The target is a STAS/SEC14 domain-containing protein from Flammeovirga, or possibly one domain of it.

Target sequence: MEYELVYQSEYITNFWNAPNKILRTIWTTPISMPEEVYRQEVLSHLDITQKYAPQGMLVDSKNAYYNVMPETQDWINQKFVGVVADIGLTKVAWIVSEDFFAQISFDQFIDDAKDQQALKIQYFTNNEEAIEWLLK

Starting nanobody, numbered sequentially along the chain: QVQLQESGGGLVQSGGSLRLSCAASRNILSKFTFGWYRQAPGNQRELVASIFSDGSTKYVDSVKGRFTISRDIAENTVYLQMNSLNPEDTAVYYCKGKRITPDEVDEYWGKGTQVTVSS

Here is the predicted structure of the unmutated complex.
């Protein structure tokens, strides 16, 4: 698959695959960074998501070390819901570390399928499996 | 692996200038993003300036207009020209190189160089 680099900052990098309408976002955040800078990067990610209107997204957070507080997570979820409602997004593959992956299989609050969205979200530790799932 | 070596640090009077260099052990400048970071004692390391693989640059507000990041691809070297220095610029300055592809993130840090600005 060929990807076009469509956005890059110090903290996020976005690749676009036009044939399959996949937006691939790699987060590379340090453990410590200003909260307001983090929120601006989230808004940039959502703006790009709305601009490209992907059918599928891959969010790679393996190197995303910034600790997102619960209030910020709620804020992100609220903004994301607004964007999803405006586009034809059907699947999000979220790439996480193996340690984090073990934790989310325990915690049901991450399962957005119960929250009245038609969107499917699935977690992976492997890019190839995530892409295969997105292309189904 | 890639090794990064900073040089050009030292003691300078307020209002003065320094030029930092970051030499890469391989010819990687056209494929990597480079950044200068700084860390004062007791503080978190902070981004100062970035130069992306396409040559575009970005600066934090506190150094805009005073600092210039640049590169010489043929010499495998990234530079930080620091002008109008003040005591608040005193820190260890680190060079960071990063390459991001859809499948891989590679990141390398230099060892740092001390910059001290006297009043």
């Amino acid at each position: 698959m060929e990807y076009e680099l469509v956005y890059q900052s110090e903290y996020i990098t976005n690749f676009w695959n036009a044939p399959n309408k996949i937006l691939r976002t790699i987060w590379t955040t340090p453990i410590s960074m200003p909260e307001e800078v983090y929120r601006q990067e989230v808004l940039s990610h959502l703006d790009i998501t709305q601009k490209y209107a992907p059918q599928g997204m891959l969010v790679d957070s393996k190197n995303a070390y910034y600790n997102v507080m619960p209030e910020t997570q709620d804020w992100i979820n609220q903004k994301f819901v607004g964007v999803v409602a405006d586009i034809g997004l059907t699947k999000v593959a979220w790439i996480v570390s193996e340690d984090f992956f073990a934790q989310i299989s325990f915690d049901q609050f991450i399962d957005d399928a119960k929250d009245q969205q038609a969107l499917k979200i699935q977690y992976f530790t492997n890019n190839e499996e995530a892409i295969e799932w997105l292309l189904k | 692996q890639v090794q990064l070596q900073e040089s050009g640090g030292g003691l300078v009077q307020s209002g003065g200038s320094l030029r930092l260099s970051c030499a890469a052990s391989r010819n990687i400048l056209s494929k990597f993003t480079f950044g200068w970071y700084r860390q004062a004692p007791g503080n978190q390391r902070e981004l100062v300036a970035s130069i992306f693989s396409d040559g575009s640059t970005k600066y934090v507000d506190s150094v805009k207009g005073r600092f210039t990041i640049s590169r010489d691809i043929a010499e495998n070297t990234v530079y930080l020209q620091m002008n109008s220095l003040n005591p608040e610029d005193t820190a260890v300055y680190y060079c960071k190189g990063k390459r991001i592809t859809p499948d891989e993130v590679d990141e390398y840090w230099g060892k740092g160089t001390q910059v001290t600005v006297s009043s």

All structures and binding outcomes here are computational predictions, and none has been measured experimentally.

Step 1 introduces Pro102Gln in the nanobody's CDR3, and predicted binding is much weaker than for the starting design, which remains the incumbent. Pro102 rests against target Tyr3, Phe15 and Arg24, and its backbone hydrogen-bonds to Arg24. The variant has no reliable pose. A flexible, polar glutamine probably replaces neither the ring's nonpolar contact nor its restraint on the loop.

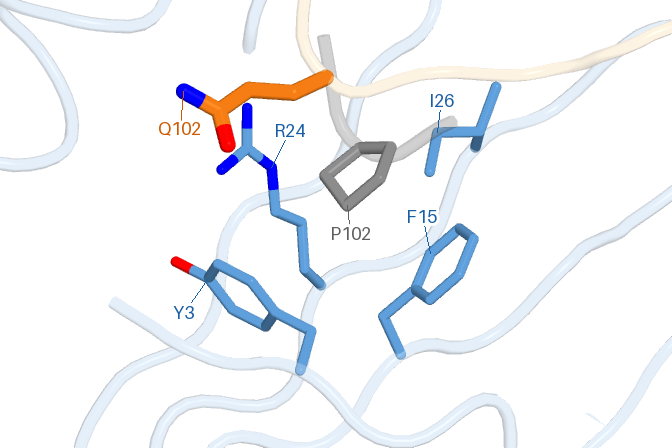
Pro102Gln overlaid on the earlier pose near target Tyr3, Phe15 and Arg24, with the old side chain gray, the new one orange and target residues blue. Each close-up shows one of several predicted models, with close polar atoms joined by dashes; the text follows the consensus of the predictions, so the two can differ.

Step 2 pairs Ser53Arg in CDR2 with Pro102Ser, and is expected to hurt greatly. The model cannot place this variant with confidence. Ser53 has no stable target contact to lose, so removal of the proline is the likelier cause, although the arginine may contribute.

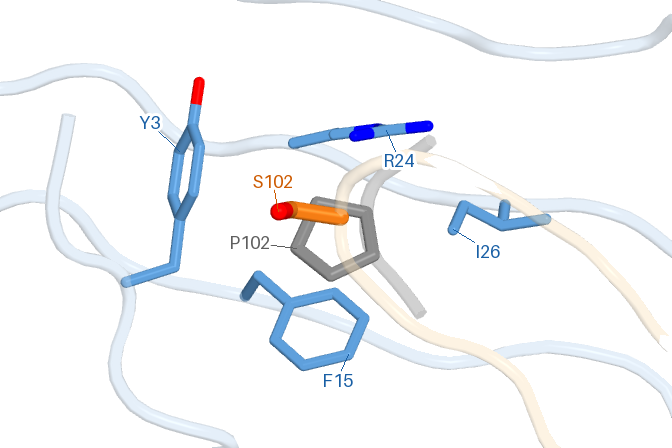
Pro102Ser near target Tyr3, Phe15, Arg24 and Ile26.

In step 3, Ile100Val in CDR3 is predicted to improve binding, and the variant becomes the incumbent. Both side chains pack against Thr13 and Ile26 on the target's strands. The contacts do not explain the gain, but valine keeps the branched, hydrophobic character with one carbon fewer and may fit more comfortably.

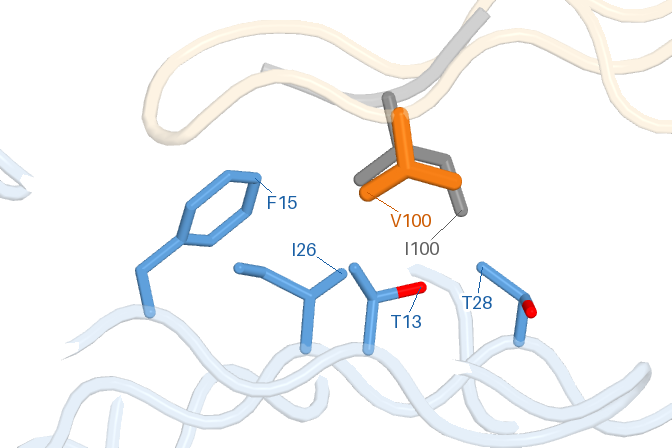
Ile100Val near target Thr13, Phe15, Ile26 and Thr28.

Step 4, Thr101Val, leaves predicted binding essentially unchanged and is not retained. Either residue only grazes target Phe15 and Ile26, so exchanging a hydroxyl for a methyl group seems to matter little. Elsewhere, framework Gln44 gains packing against target Ser32.

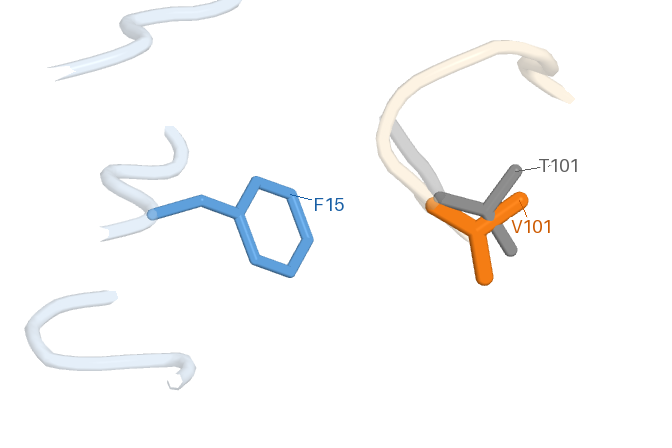
Thr101Val beside target Phe15.

Step 5 combines Ser50Asp, Ser53Thr, Pro102Arg and Asp103Ser, and is computed to be highly unfavorable. In the incumbent, CDR2 Ser50 hydrogen-bonds to target Glu10, while CDR3 Asp103 forms a salt bridge with target Arg24 and a hydrogen bond with Asn127. No dependable pose remains. Besides removing the proline and the salt bridge, the substitutions would put like charges near both Glu10 and Arg24, but their effects cannot be separated.

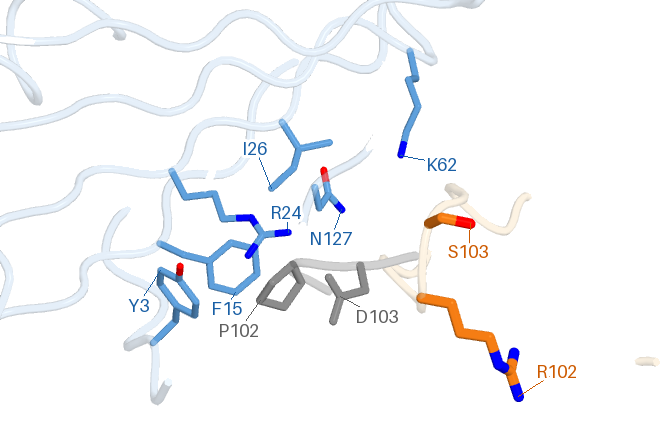
Pro102Arg and Asp103Ser overlaid on the earlier pose near target Phe15, Arg24 and Asn127.

With Leu29Ala in CDR1 and Glu107Gln in CDR3, step 6 gives stronger predicted binding, and both substitutions enter the incumbent. Position 29 has no consistent contact before or after. Gln107 brushes target Thr28 and Asn63, which the glutamate does not, and nearby Val105 gains packing on Asn63. Removing a negative charge may let this end of the loop settle closer, though neither substitution is tested alone.

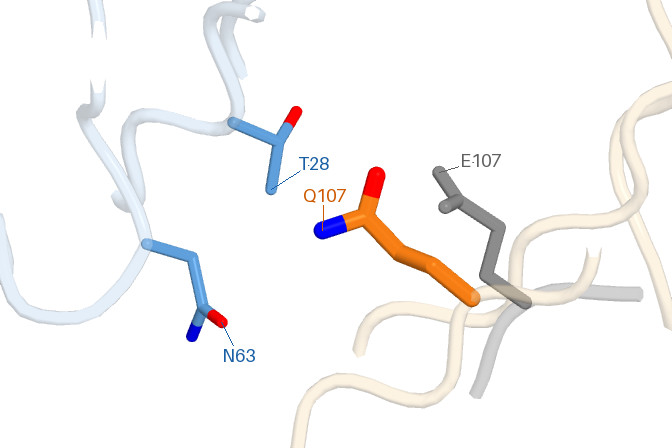
Glu107Gln near target Thr28 and Asn63.

Step 7 introduces Phe52Tyr, Lys98Arg, Pro102Trp and Val105Leu, and the modelled interface deteriorates sharply. In the incumbent, CDR2 Phe52 lies against target Gln8 and Ser9, CDR3 Lys98 hydrogen-bonds to Thr28 and the Glu10 backbone, and Val105 packs on Thr28 and Asn63. The variant's placement is uncertain. Enlarging four contact residues could crowd the interface, although losing Pro102 might suffice.

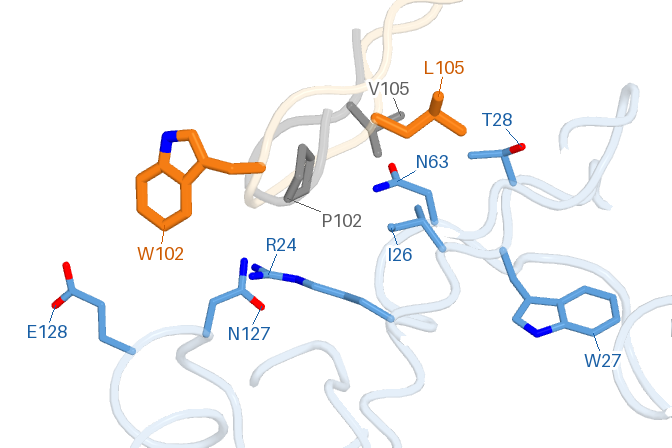
Pro102Trp and Val105Leu overlaid on the earlier pose near target Arg24, Ile26, Thr28 and Asn63.

In step 8, Ser50Asn and Gln107Tyr together are predicted to impair binding severely. Asn50 preserves the hydrogen bond to target Glu10, and the nanobody's Lys98 gains a salt bridge to that residue. However, Tyr107 loses the light contact with target Thr28 and Asn63, Pro102 no longer packs on Arg24, and Val105 leaves Asn63. The pattern suggests a shift of CDR3, which either larger side chain could cause.

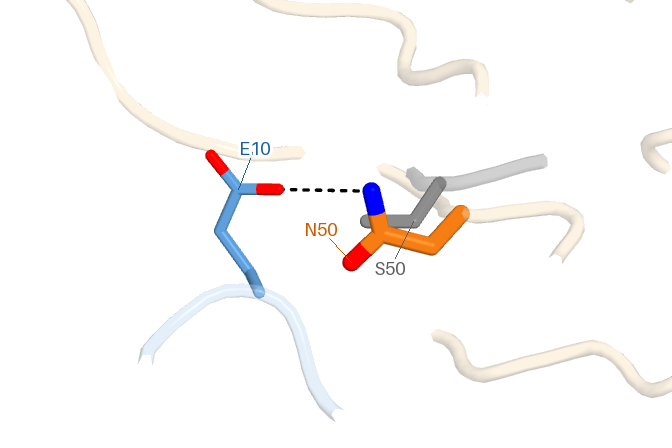
Ser50Asn beside target Glu10.

Step 9 makes four CDR3 substitutions, Lys96Arg, Thr101Ile, Pro102Tyr and Val105Phe, and predicted binding is far weaker. No trustworthy pose emerges. Lys96 and Thr101 make little steady contact in the incumbent, so suspicion falls on the aromatic rings replacing the compact Pro102 and Val105. As in step 7, bulk does not appear to compensate for the proline.

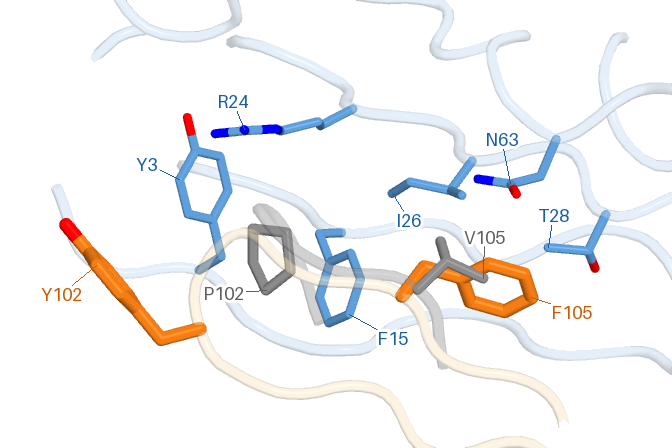
Pro102Tyr and Val105Phe overlaid on the earlier pose near target Phe15, Arg24, Thr28 and Asn63.

Ser53Thr and Val105Ala, in step 10, are expected to hurt substantially. Alanine hardly reaches target Thr28 and Asn63, where valine packs. Position 53 loses a marginal contact with target Gln8, and framework Gln44 loses its hydrogen bond to Ser32. The missing methyl groups at position 105 are a plausible cause, but the threonine cannot be excluded.

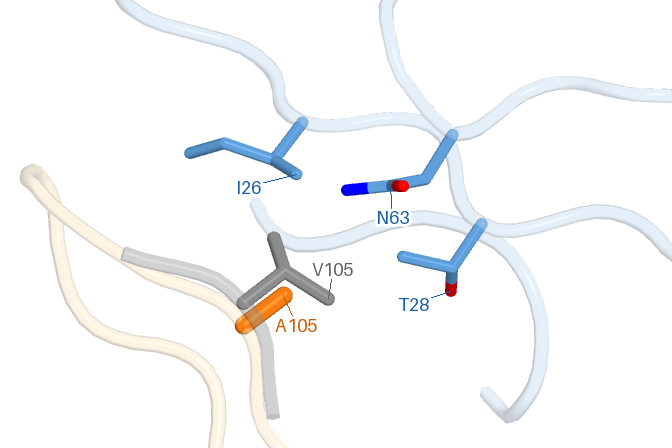
Val105Ala near target Ile26, Thr28 and Asn63.

Step 11 tests Lys98Gln alone, with no appreciable effect on predicted binding, so the incumbent stands. Glutamine keeps the hydrogen bond to the backbone of target Glu10 but gives up both the hydrogen bond and the packing with Thr28. The nanobody's Thr33 also loses a hydrogen bond to target Gln8. A neutral donor therefore seems sufficient at position 98.

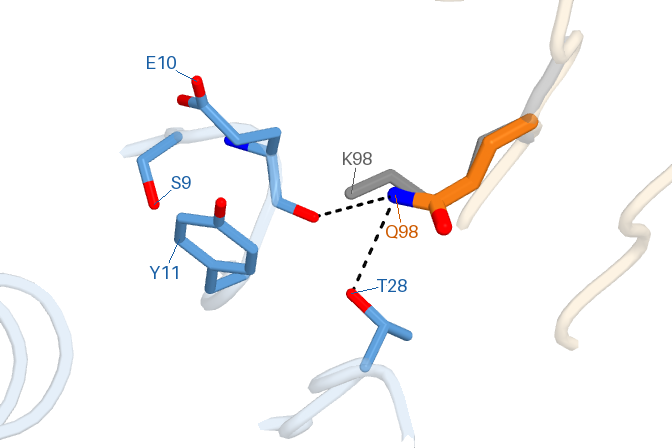
Lys98Gln near target Ser9, Glu10, Tyr11 and Thr28.

Step 12 combines Lys98Gln with the reversion Ala29Leu; the computed outcome is about level, and neither is adopted. Here Gln98 retains the lysine's contacts with target Glu10 and Thr28, while the hydrogen bonds from Thr33 to target Gln8 and from Ser50 to Glu10 disappear. Leu29 stays clear of the target. Its apparent neutrality suggests that Glu107Gln matters more in step 6.

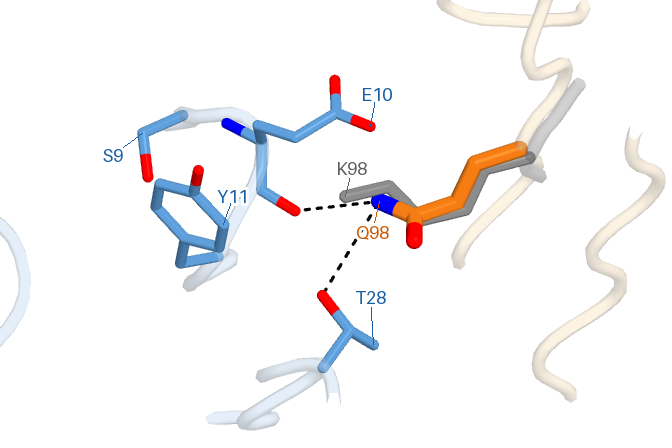
Lys98Gln near target Glu10, Tyr11 and Thr28.

In step 13, the CDR3 charge reversal Asp106Arg is computed to be roughly neutral and is set aside. Neither side chain holds a contact with the target, which probably explains the tolerance. The bond between Thr33 and target Gln8 is again lost without evident cost.

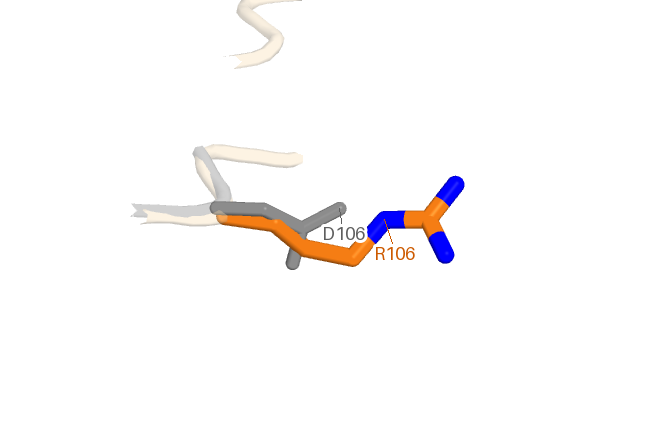
Asp106Arg, with no target residue close enough to be drawn.

Step 14, Ser50Asp with Asp103Val, is predicted to impair binding greatly. The pose becomes unreliable even though Pro102 is intact. Asp50 would set a carboxylate against target Glu10, and Val103 can form neither the salt bridge to Arg24 nor the hydrogen bond to Asn127. Either defect could account for the result.

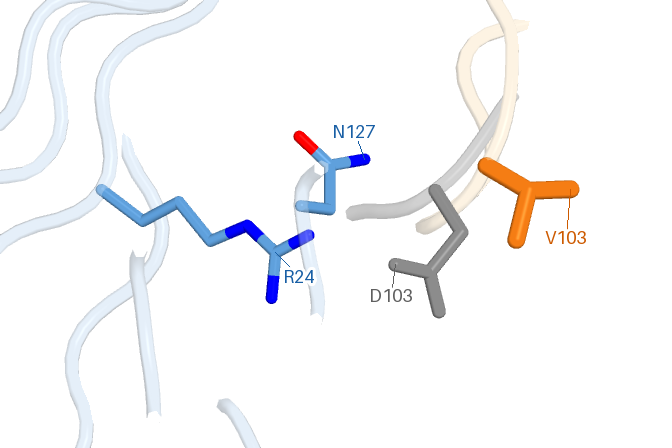
Asp103Val overlaid on the earlier pose near target Arg24 and Asn127.

Step 15 brings together Lys31Ile, Ser53Pro, Lys98Gln and Thr101Val; the modelled interface improves, and all four pass into the incumbent. CDR1 position 31 remains out of steady contact, Pro53 still skims target Gln8, and Val101 skims Phe15 and Ile26. Gln98 keeps its bond to the Glu10 backbone but loses Thr28, and Thr33 loses its bond to Gln8. These contacts offer no explanation for the gain. Because Lys98Gln and Thr101Val are each neutral alone, it may come from Ile31, from stiffening of CDR2 by Pro53, or from the combination.

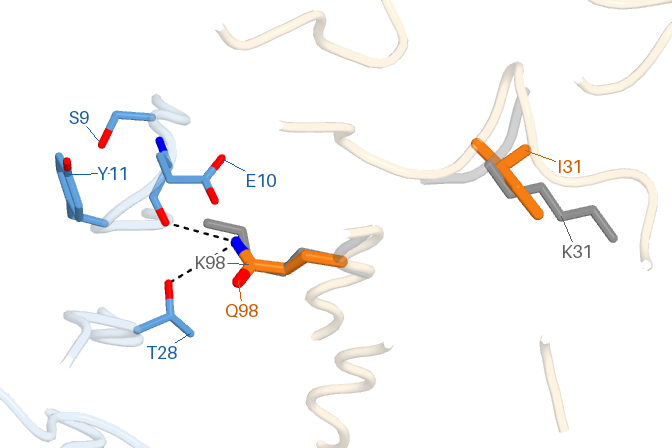
Lys98Gln and Lys31Ile, with target Ser9, Glu10, Tyr11 and Thr28.

In step 16, Val100Tyr and Asp103Gln are computed to be strongly unfavorable, and the variant lacks a credible pose. Tyrosine may be too large for the site on target Thr13 and Ile26, consistent with the preference for valine over isoleucine. Glutamine also removes the charge that pairs with target Arg24, so the cause is not isolated.

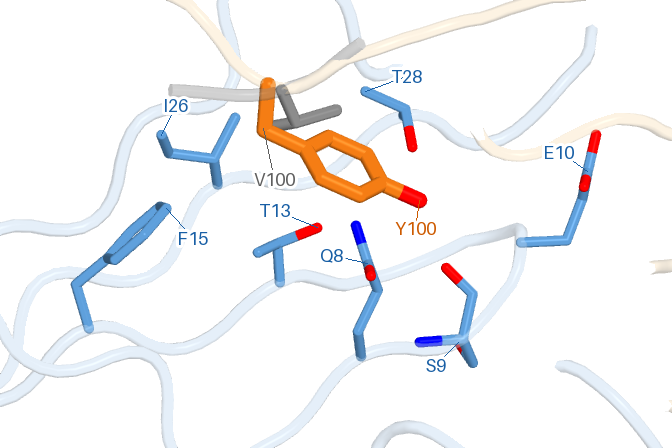
Val100Tyr overlaid on the earlier pose near target Thr13, Phe15, Ile26 and Thr28.

The best design is the incumbent from step 15, carrying Leu29Ala, Lys31Ile, Ser53Pro, Lys98Gln, Ile100Val, Thr101Val and Glu107Gln. Its interface is modelled confidently, and predicted binding is much stronger than at the start.

Final sequence: QVQLQESGGGLVQSGGSLRLSCAASRNIASIFTFGWYRQAPGNQRELVASIFPDGSTKYVDSVKGRFTISRDIAENTVYLQMNSLNPEDTAVYYCKGQRVVPDEVDQYWGKGTQVTVSS

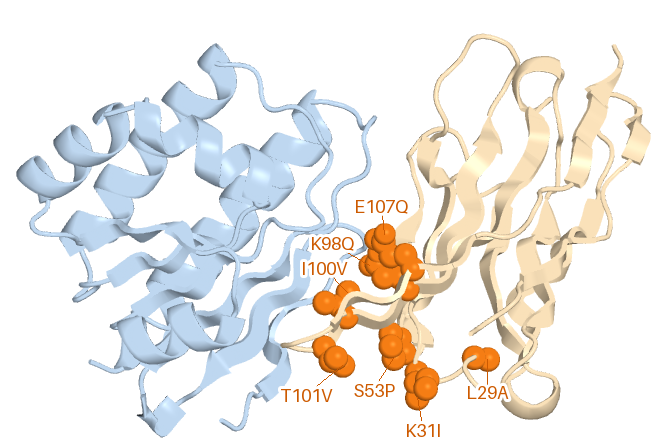
The final complex, with the target pale blue, the nanobody pale orange and side chains that differ from the start as orange spheres.

For this target, the predictions favor compact nonpolar residues in CDR3: Val100 on target Thr13 and Ile26, Pro102 on Tyr3, Phe15 and Arg24, and Val105 on Thr28 and Asn63. They also favor an acidic residue at position 103 opposite Arg24. Target Glu10 is best surrounded by donors and positive charge, supplied by the nanobody's Tyr37, Ser50 and Lys96, with glutamine or lysine at position 98 bonding to its backbone. Framework Leu47 packs on target Glu10 and Tyr11, Phe52 covers Gln8 and Ser9, and Gln44 engages Ser32. Nanobody positions 29, 101 and 106 appear tolerant, and glutamine seems to suit position 107.

The clearest thing to avoid is replacing Pro102. On evidence from combined substitutions only, the predictions also disfavor an acid at position 50, loss of the charge at 103, an aromatic ring at 100, and side chains larger or smaller than valine at 105.